The target is a DUF6968 domain-containing protein from Nocardia, possibly a single domain of it: MILLEIAKPRPVSDGHECTFVIQDRGQWTSRGHDSFAALYTAMSQIGTELARATESGNQFTVAGPAELGFPVVTADRAVTTDTIDVADLVAIRSFSRNDRRHHICLGQPFAPPDQNVVLCPFQVDTRPRAFASGFDSMQALVTAIRMIGAWLDLPQDWPLHADG

The starting antibody Fv, with its heavy (HC) and light (LC) chains each numbered sequentially: VH: EVQLVQSGAEVKKPGESLKISCKGSGYSFTSHYIGWVRQMPGKGLEWMGIIDPGDSYARYSPSFQGQVTISADKSISTAYLQWSSLKASDTAMYYCARLSDLDEVVPADIWGQGTMVTVSS VL: DIQMTQSPSTLSASVGDRVTITCRASQSILYFLAWYQQRPGKAPKLLIYKADTLESGVPSRFSGSGSGTEFTLTISSLQPDDFATYYCQHYFLFSPNYTFGQGTKVEIK

Structure prediction before any mutation:
């Protein structure tokens, strides 16, 4: 079993960086022009590193929804708001497309009580908070990114490109 | 020049309907959200709600949910605030404001001149 | 919802005074805070956004500071045009109930 940890993207002098750790394999830092790009680059590189580990005969085991990706917050809070709190913000982007300004964000993944699933909250523009699901935080994050792209009809690799 | 121009003052009776307008000019109307703000006589500013003029999707402050309707007609660069049945407590100044799109933040950078609505029996 | 509390509610000052107004959020809003000025009979005017960034055309005697839950607007040397009511507002985009503080009226003494 190999533990994976992904830190929240953080600003640096000319963009953002996202650090991740694969237990017994190392620590990496991915960069992007913003938080989405840095996070997406990190997740792509994680996929590459895990593929290399599998070729070396290692096996990866998910022992529950919380073992890969971000530390998952235990979700005892009522799901009564339709917004993402500032304290839970993981990634944010604003951009222009087709003469419209768009705003998107990802929130901290969490595991609902009594469910074997991880949820990643996200918002598009002023719409209510929506959720992507996965077996772990990384799957939920990837799914959220794909759902945002589908909603706004964006290219498959949209997180790498900021300009509208 | 960028500006928001609101419709003129209104004097109404309780139970009447009303629709006031906010026309944007000097910018791409669908590139910014529009917010509505109430100011009761002698009181502070109250956030009422927001609209994305690009798809007409509106969100309301809890206090105003179900009390007013916010809408937009992007073909004429105009946002609206509407009551189906006015109350005396709706007497106030109403502002529209354009929300900025700078730096992933949206403060209200351009304000309309205000529309005074007076509701009395 | 995020509540914004300003203090003081009213402030008496003379031309040339240094004036400080505080704003407290009920939960962290990072730097998503704006300050507005409203002169009697006029629409509000944006002064400061991102807690500390002056809007274009705003005199340099205005400054803002703070992050998280505590914020301050300072007028370094009060001018006659600065007698007005000042409002703070949070505007975290994804919580679109952008509540205002109750206002601080700056009056001539």

Every structure and every effect on binding here is a computer prediction, not a measurement.

The first variant is HC Tyr57→Val + LC Phe94→Tyr. HC Tyr57 lies against the target's Thr126, Arg127 and Pro128. LC Phe94 nestles among target Ile92, His103, Ile104, Cys105 and Gln123, and its backbone hydrogen-bonds to Gln123. Predicted binding is much weaker, with no reliable placement of the antibody. Valine may leave a gap, or the added hydroxyl may not fit the ring's niche.

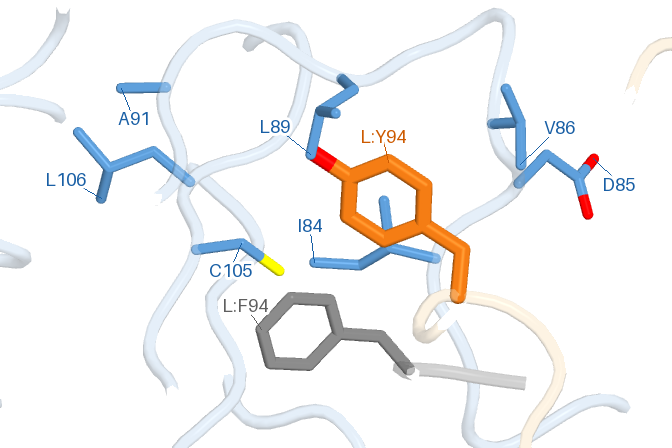
LC Phe94→Tyr overlaid on the earlier pose near target Ile84, Leu89 and Cys105, with the old side chain gray, the new one orange and target residues blue. The close-ups each come from a single predicted structure, whose polar contacts are dashed; the discussion ignores those that don't recur across predictions.

Next comes HC Gly54→Ala + LC Leu93→Phe + LC Ser95→Gln. HC Gly54 grazes target Arg100, LC Leu93 rests on target His103, and LC Ser95 just reaches target Thr83. The modelled interface improves, and this becomes the working design. HC Ala54 now leans on Arg100, LC Phe93 spans His103, Asp125 and Thr126, and LC Gln95 hydrogen-bonds to target Asp85 and the Ile84 backbone. HC Tyr57 loses target Pro128, but each larger residue adds contact, so all may contribute.

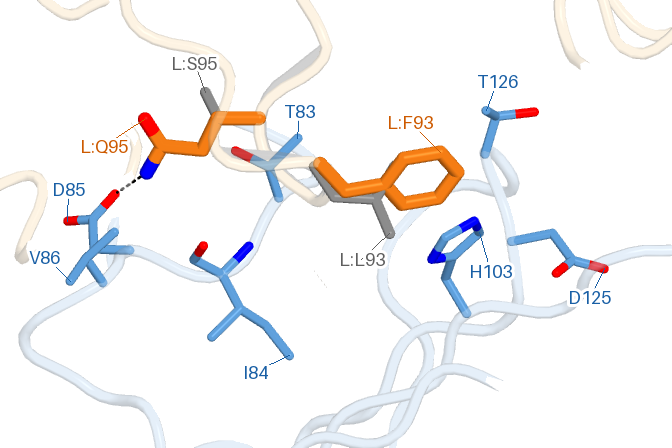
LC Leu93→Phe + LC Ser95→Gln with target Ile84, Asp85, His103, Asp125 and Thr126.

In HC Ser28→Gln + HC Asp55→His + LC Ile29→Phe, the serine skims target Asp99, the aspartate forms a salt bridge with target Arg127, and the isoleucine brushes target Val86. The variant comes out far behind in the prediction, with no dependable pose. Histidine gives up a negative charge beside an arginine, and phenylalanine could distort the first LC loop.

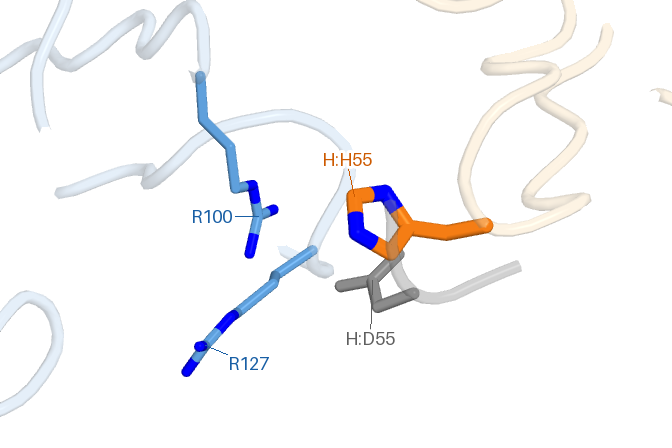
HC Asp55→His with target Arg100 and Arg127.

HC Ser28→Asp + LC Phe94→Leu changes the serine near target Asp99 and the ring against target His103, Ile104, Cys105 and Gln123. The predicted effect is strongly negative, and no convincing complex forms. Leucine is hydrophobic but lacks a broad, flat face, while the new aspartate may be repelled by Asp99.

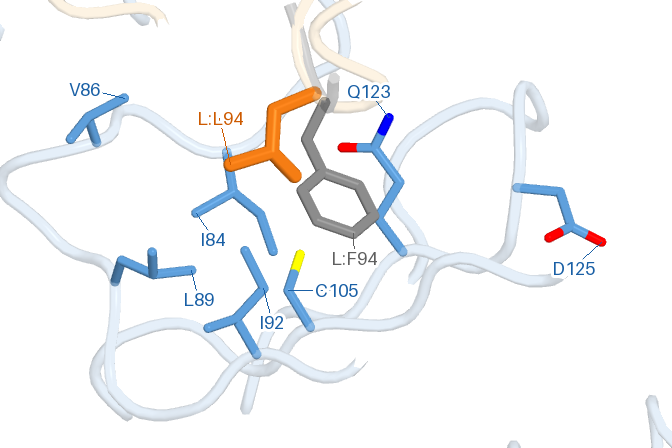
LC Phe94→Leu with target Ile92, Cys105 and Gln123.

The same serine edit appears in HC Ser28→Asp + HC Tyr33→Trp + HC Asp55→Glu. HC Tyr33 contacts target His103 and Thr126 and hydrogen-bonds to Asp125, while HC Asp55 pairs with target Arg127. Predicted binding is essentially unchanged, so the working design stays. HC Trp33 keeps only Thr126, HC Glu55 pairs with target Arg100 instead, and the LC gains some packing on target Leu89 and Pro11. HC Asp28 is tolerated despite lying near Asp99, which suggests that LC Leu94 was the previous variant's main problem.

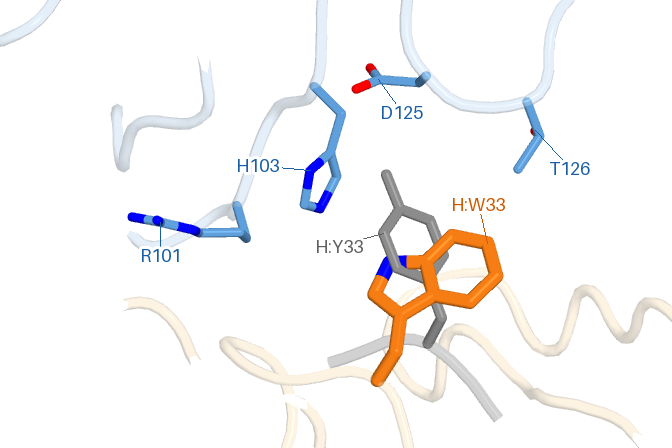
HC Tyr33→Trp with target His103, Asp125 and Thr126.

HC Asp52→Tyr + LC Leu30→Tyr + LC Phe94→Tyr introduces tyrosines on both chains. HC Asp52 makes a salt bridge with target Arg100 but also sits near the like-charged Asp125. LC Leu30 covers target Val86, and LC Phe94 lies along target His103 to Cys105. The modelled interface deteriorates sharply, leaving no trustworthy pose. LC Tyr94 is a recurring suspect, though either other ring could also crowd the interface.

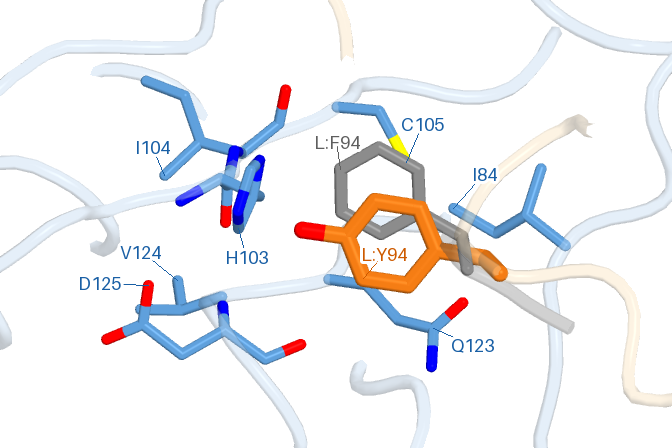
LC Phe94→Tyr with target His103, Ile104, Cys105 and Gln123.

With HC Ile50→Leu + HC Asp52→Asn + LC Phe92→Ile, the contacts in play are HC Ile50 on target Thr126, HC Asp52 with target Arg100, and LC Phe92 on target Val86 and Leu89. Predicted binding falls steeply, and the antibody finds no clear position. Asparagine cannot keep the salt bridge, and isoleucine may cover the hydrophobic patch less well than a ring.

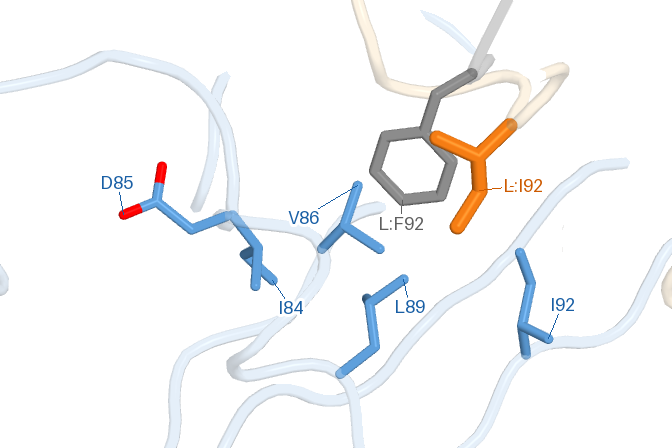
LC Phe92→Ile with target Val86, Leu89 and Ile92.

LC Leu30→Met + LC Gln95→Leu replaces the leucine on target Val86 and the glutamine that hydrogen-bonds to target Ile84 and Asp85. This pair comes out behind in the prediction. LC Met30 still covers Val86, but LC Leu95 has no polar group and only skims the loop. HC Arg59 also loses its salt bridge to target Asp82 and its hydrogen bond to the Thr126 backbone. The missing polar contacts probably account for the decline.

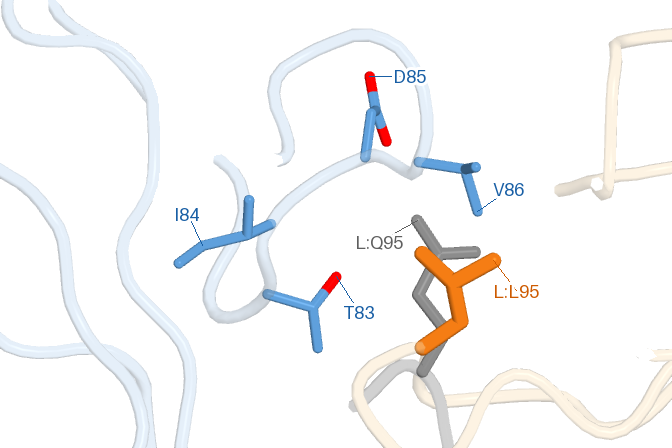
LC Gln95→Leu with target Thr83, Ile84, Asp85 and Val86.

The next variant is HC Ser31→Tyr + HC Arg59→Met. The serine lightly touches target Asp99 and Arg101, while the arginine pairs with target Asp82 and both packs against and hydrogen-bonds to Thr126. The predicted effect is negative. HC Tyr31 gains target Ser96 and a hydrogen bond to Asp99, but HC Met59 keeps only the Thr126 packing, and HC Asp55 loses its salt bridge to target Arg127. The lost charge pairs seem to outweigh the gains.

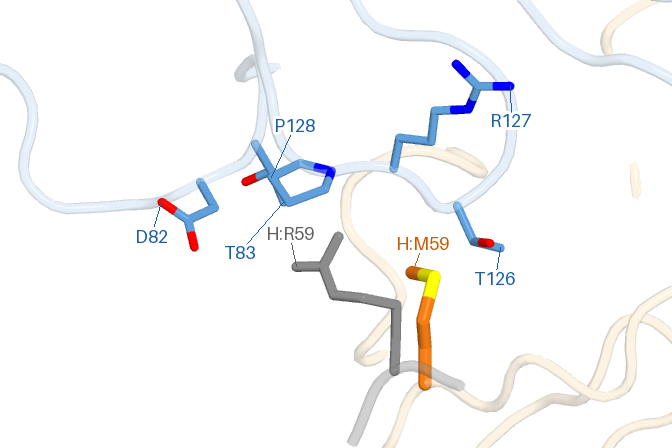
HC Arg59→Met with target Asp82, Thr126 and Arg127.

HC Tyr33→Leu + LC Ser28→Val + LC Phe94→Ser alters the tyrosine on target His103, Asp125 and Thr126, a serine at the edge of target Val86, and the ring beside target Cys105. Predicted binding is far weaker, without a credible pose. Removing both aromatics probably hollows out the middle of the interface.

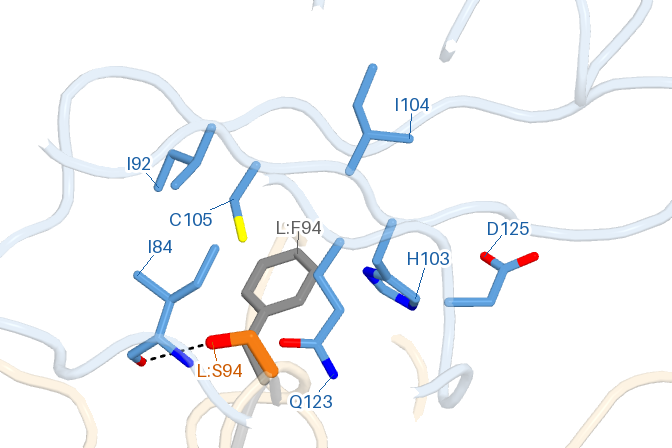
LC Phe94→Ser with target His103, Ile104, Cys105 and Gln123.

HC Asp52→Tyr + LC Leu30→Asn revisits the aspartate near target Arg100 and Asp125 and the leucine on target Val86. The variant comes out ahead in the prediction and becomes the working design. HC Tyr52 lies against Arg100 and Arg101 and hydrogen-bonds to the Arg101 backbone. LC Asn30 hardly reaches Val86, but LC Phe32 now covers target Val86, Leu89 and Ile92, while HC Tyr33 and Ile50 lose packing. Trading a salt bridge for ring packing may pay because it also removes the repulsion from Asp125. The earlier loss with HC Tyr52 therefore probably came from the accompanying LC tyrosines.

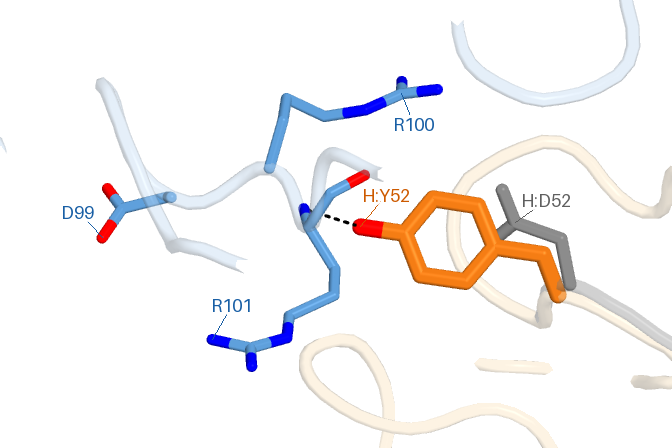
HC Asp52→Tyr with target Asp99, Arg100 and Arg101, the old binder overlaid on the new pose.

In HC Ser31→Arg + HC Ala54→Asn + LC Phe93→Tyr, the serine and alanine just reach target Arg101 and Arg100 respectively, and the phenylalanine spans target His103, Asp125 and Thr126. The modelled interface deteriorates badly, and no reliable pose remains. The new arginine may be repelled by the target's arginines, or the hydroxyl at LC position 93 may lack room.

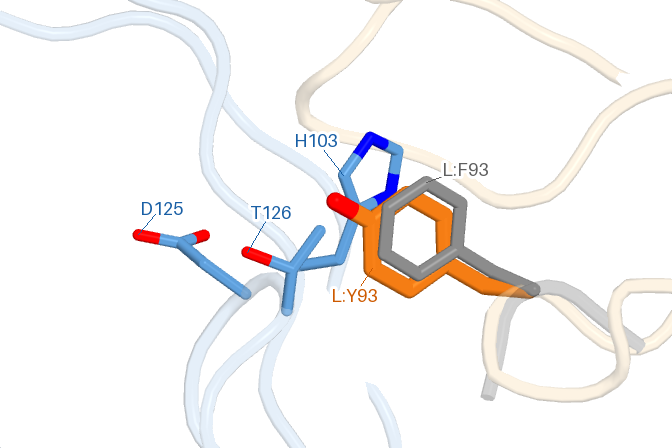
LC Phe93→Tyr overlaid on the earlier pose, with target His103, Asp125 and Thr126.

Then comes HC Asp55→Met + LC Phe92→Tyr + LC Phe93→Trp. HC Asp55 now pairs with target Arg100, LC Phe92 covers target Val86 and Leu89, and LC Phe93 sits on target His103, Asp125 and Thr126. The predicted effect is heavily negative, with the placement left uncertain. A salt bridge is removed while neighboring rings grow, and either change could be responsible.

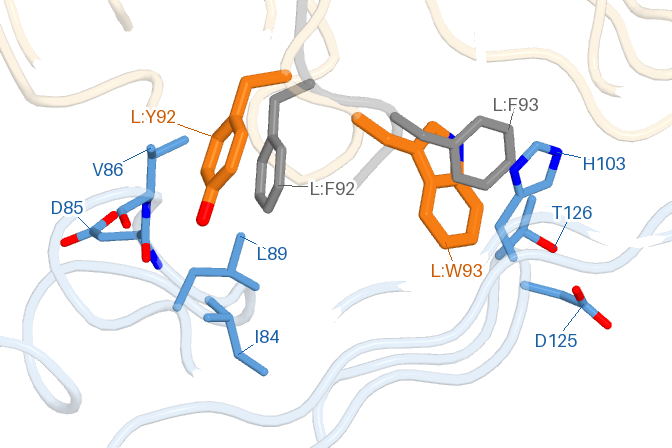
LC Phe93→Trp + LC Phe92→Tyr overlaid on the earlier pose, with target Val86, Leu89, His103 and Asp125.

HC Glu104→Thr + LC Phe92→Tyr + LC Gln95→His changes the glutamate on target Ile92, the ring on target Val86 and Leu89, and a glutamine that now only skims target Thr83 to Val86. Predicted binding is much weaker, and the antibody shifts. HC Thr104 and LC His95 make only glancing contact, while LC Tyr92 rests on Val86 and Ile92 and hydrogen-bonds to the target's Ile84 backbone. HC Tyr52 loses its hydrogen bond to target Arg101, and HC Asp101 its packing there. The new hydroxyl may be satisfied at the cost of a displaced HC.

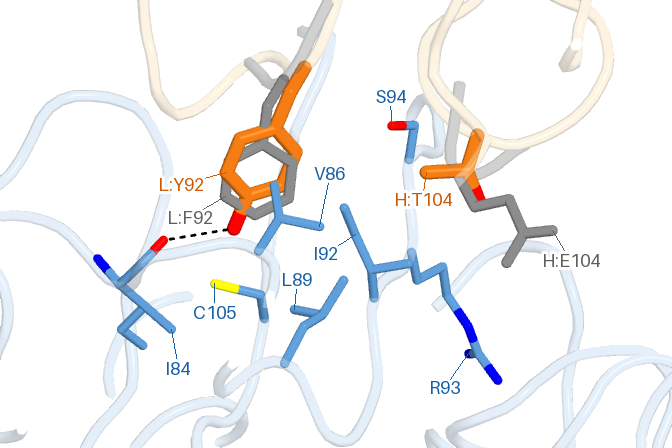
LC Phe92→Tyr + HC Glu104→Thr with target Ile84, Val86, Leu89, Ile92 and Ser94.

In HC Tyr33→Ser + HC Asp103→Tyr + LC Phe94→Gly, the tyrosine is now in light contact with target His103 and Thr126, and the aspartate with target Arg93, Ser94 and Arg101. LC Phe94 still fills its niche between target Ile92 and Gln123. The variant lands far behind in the prediction, with no settled pose. Glycine empties that niche and may loosen the loop, though the HC edits could add to the loss.

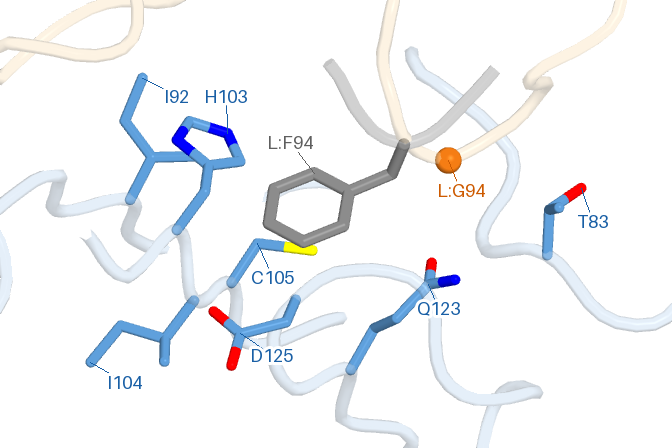
LC Phe94→Gly with target Ile92, His103, Cys105 and Gln123.

HC Leu102→Tyr + HC Glu104→Asp + LC Asn30→Lys edits a leucine grazing target Arg101, the glutamate on target Ile92, and the asparagine at the edge of target Val86. Predicted binding is stronger, and the edits are kept. HC Tyr102 only brushes target Ser94 and Arg101, HC Asp104 holds on to Ile92, and LC Lys30 packs against Val86, presumably through its hydrocarbon stem. Elsewhere, HC Tyr33 regains target Thr126, HC Ala54 regains target Arg100, and LC Phe94 recovers its backbone hydrogen bond to target Gln123. The interface seems to seat better overall, though the contacts do not show which edit causes this.

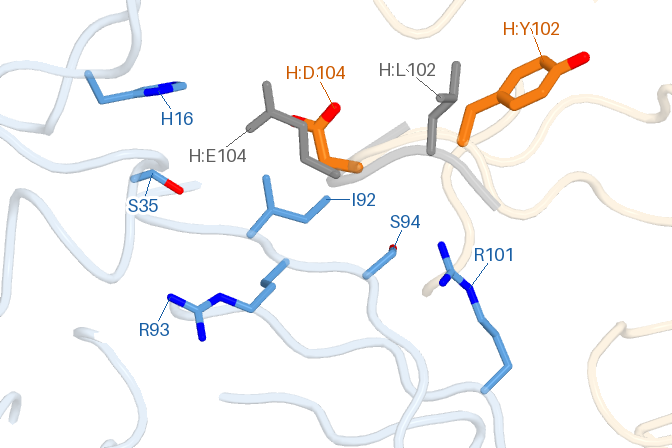
HC Glu104→Asp + HC Leu102→Tyr with target Ile92, Arg93, Ser94 and Arg101.

That variant is the best overall, far ahead of the start in predicted binding and with a confidently modelled interface. It carries HC Asp52→Tyr + HC Gly54→Ala + HC Leu102→Tyr + HC Glu104→Asp + LC Leu30→Lys + LC Leu93→Phe + LC Ser95→Gln.

Its sequence is: VH: EVQLVQSGAEVKKPGESLKISCKGSGYSFTSHYIGWVRQMPGKGLEWMGIIYPADSYARYSPSFQGQVTISADKSISTAYLQWSSLKASDTAMYYCARLSDYDDVVPADIWGQGTMVTVSS VL: DIQMTQSPSTLSASVGDRVTITCRASQSIKYFLAWYQQRPGKAPKLLIYKADTLESGVPSRFSGSGSGTEFTLTISSLQPDDFATYYCQHYFFFQPNYTFGQGTKVEIK

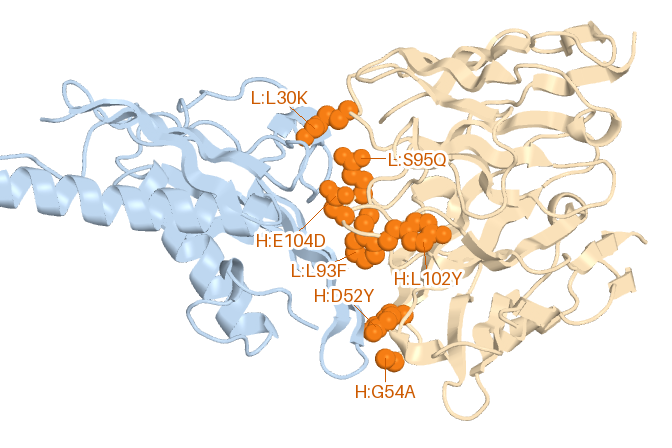
The final complex, with the target pale blue, the binder pale orange and side chains that differ from the start as orange spheres.

Against this target, the predictions favor a row of phenylalanines in the third LC loop. LC Phe92 covers target Val86 and Leu89, helped by LC Phe32 from the first loop. LC Phe93 spans target His103, Asp125 and Thr126, and LC Phe94 fits among target Ile92, His103 to Cys105 and Gln123. Every variant that replaces one of these three, even with tyrosine, fares much worse in the prediction, although each carries other edits too.

Around that core, the predictions favor glutamine at LC 95 for hydrogen bonds to target Ile84 and Asp85, and they accommodate lysine at LC 30 against Val86. On the HC, they favor tyrosine at 52 and alanine at 54 against the target's Arg100 and Arg101 stretch, with Tyr33, Tyr57 and Arg59 around target Thr126. The third HC loop adds backbone hydrogen bonds from Asp101 and Asp103 to target Arg101 and Ser94, and an acidic residue at 104 rests on target Ile92. The changes to avoid, again inferred from combined edits, are resizing the LC rings or adding hydroxyls to them, removing the charge at HC 55 or 59, and making LC 95 hydrophobic.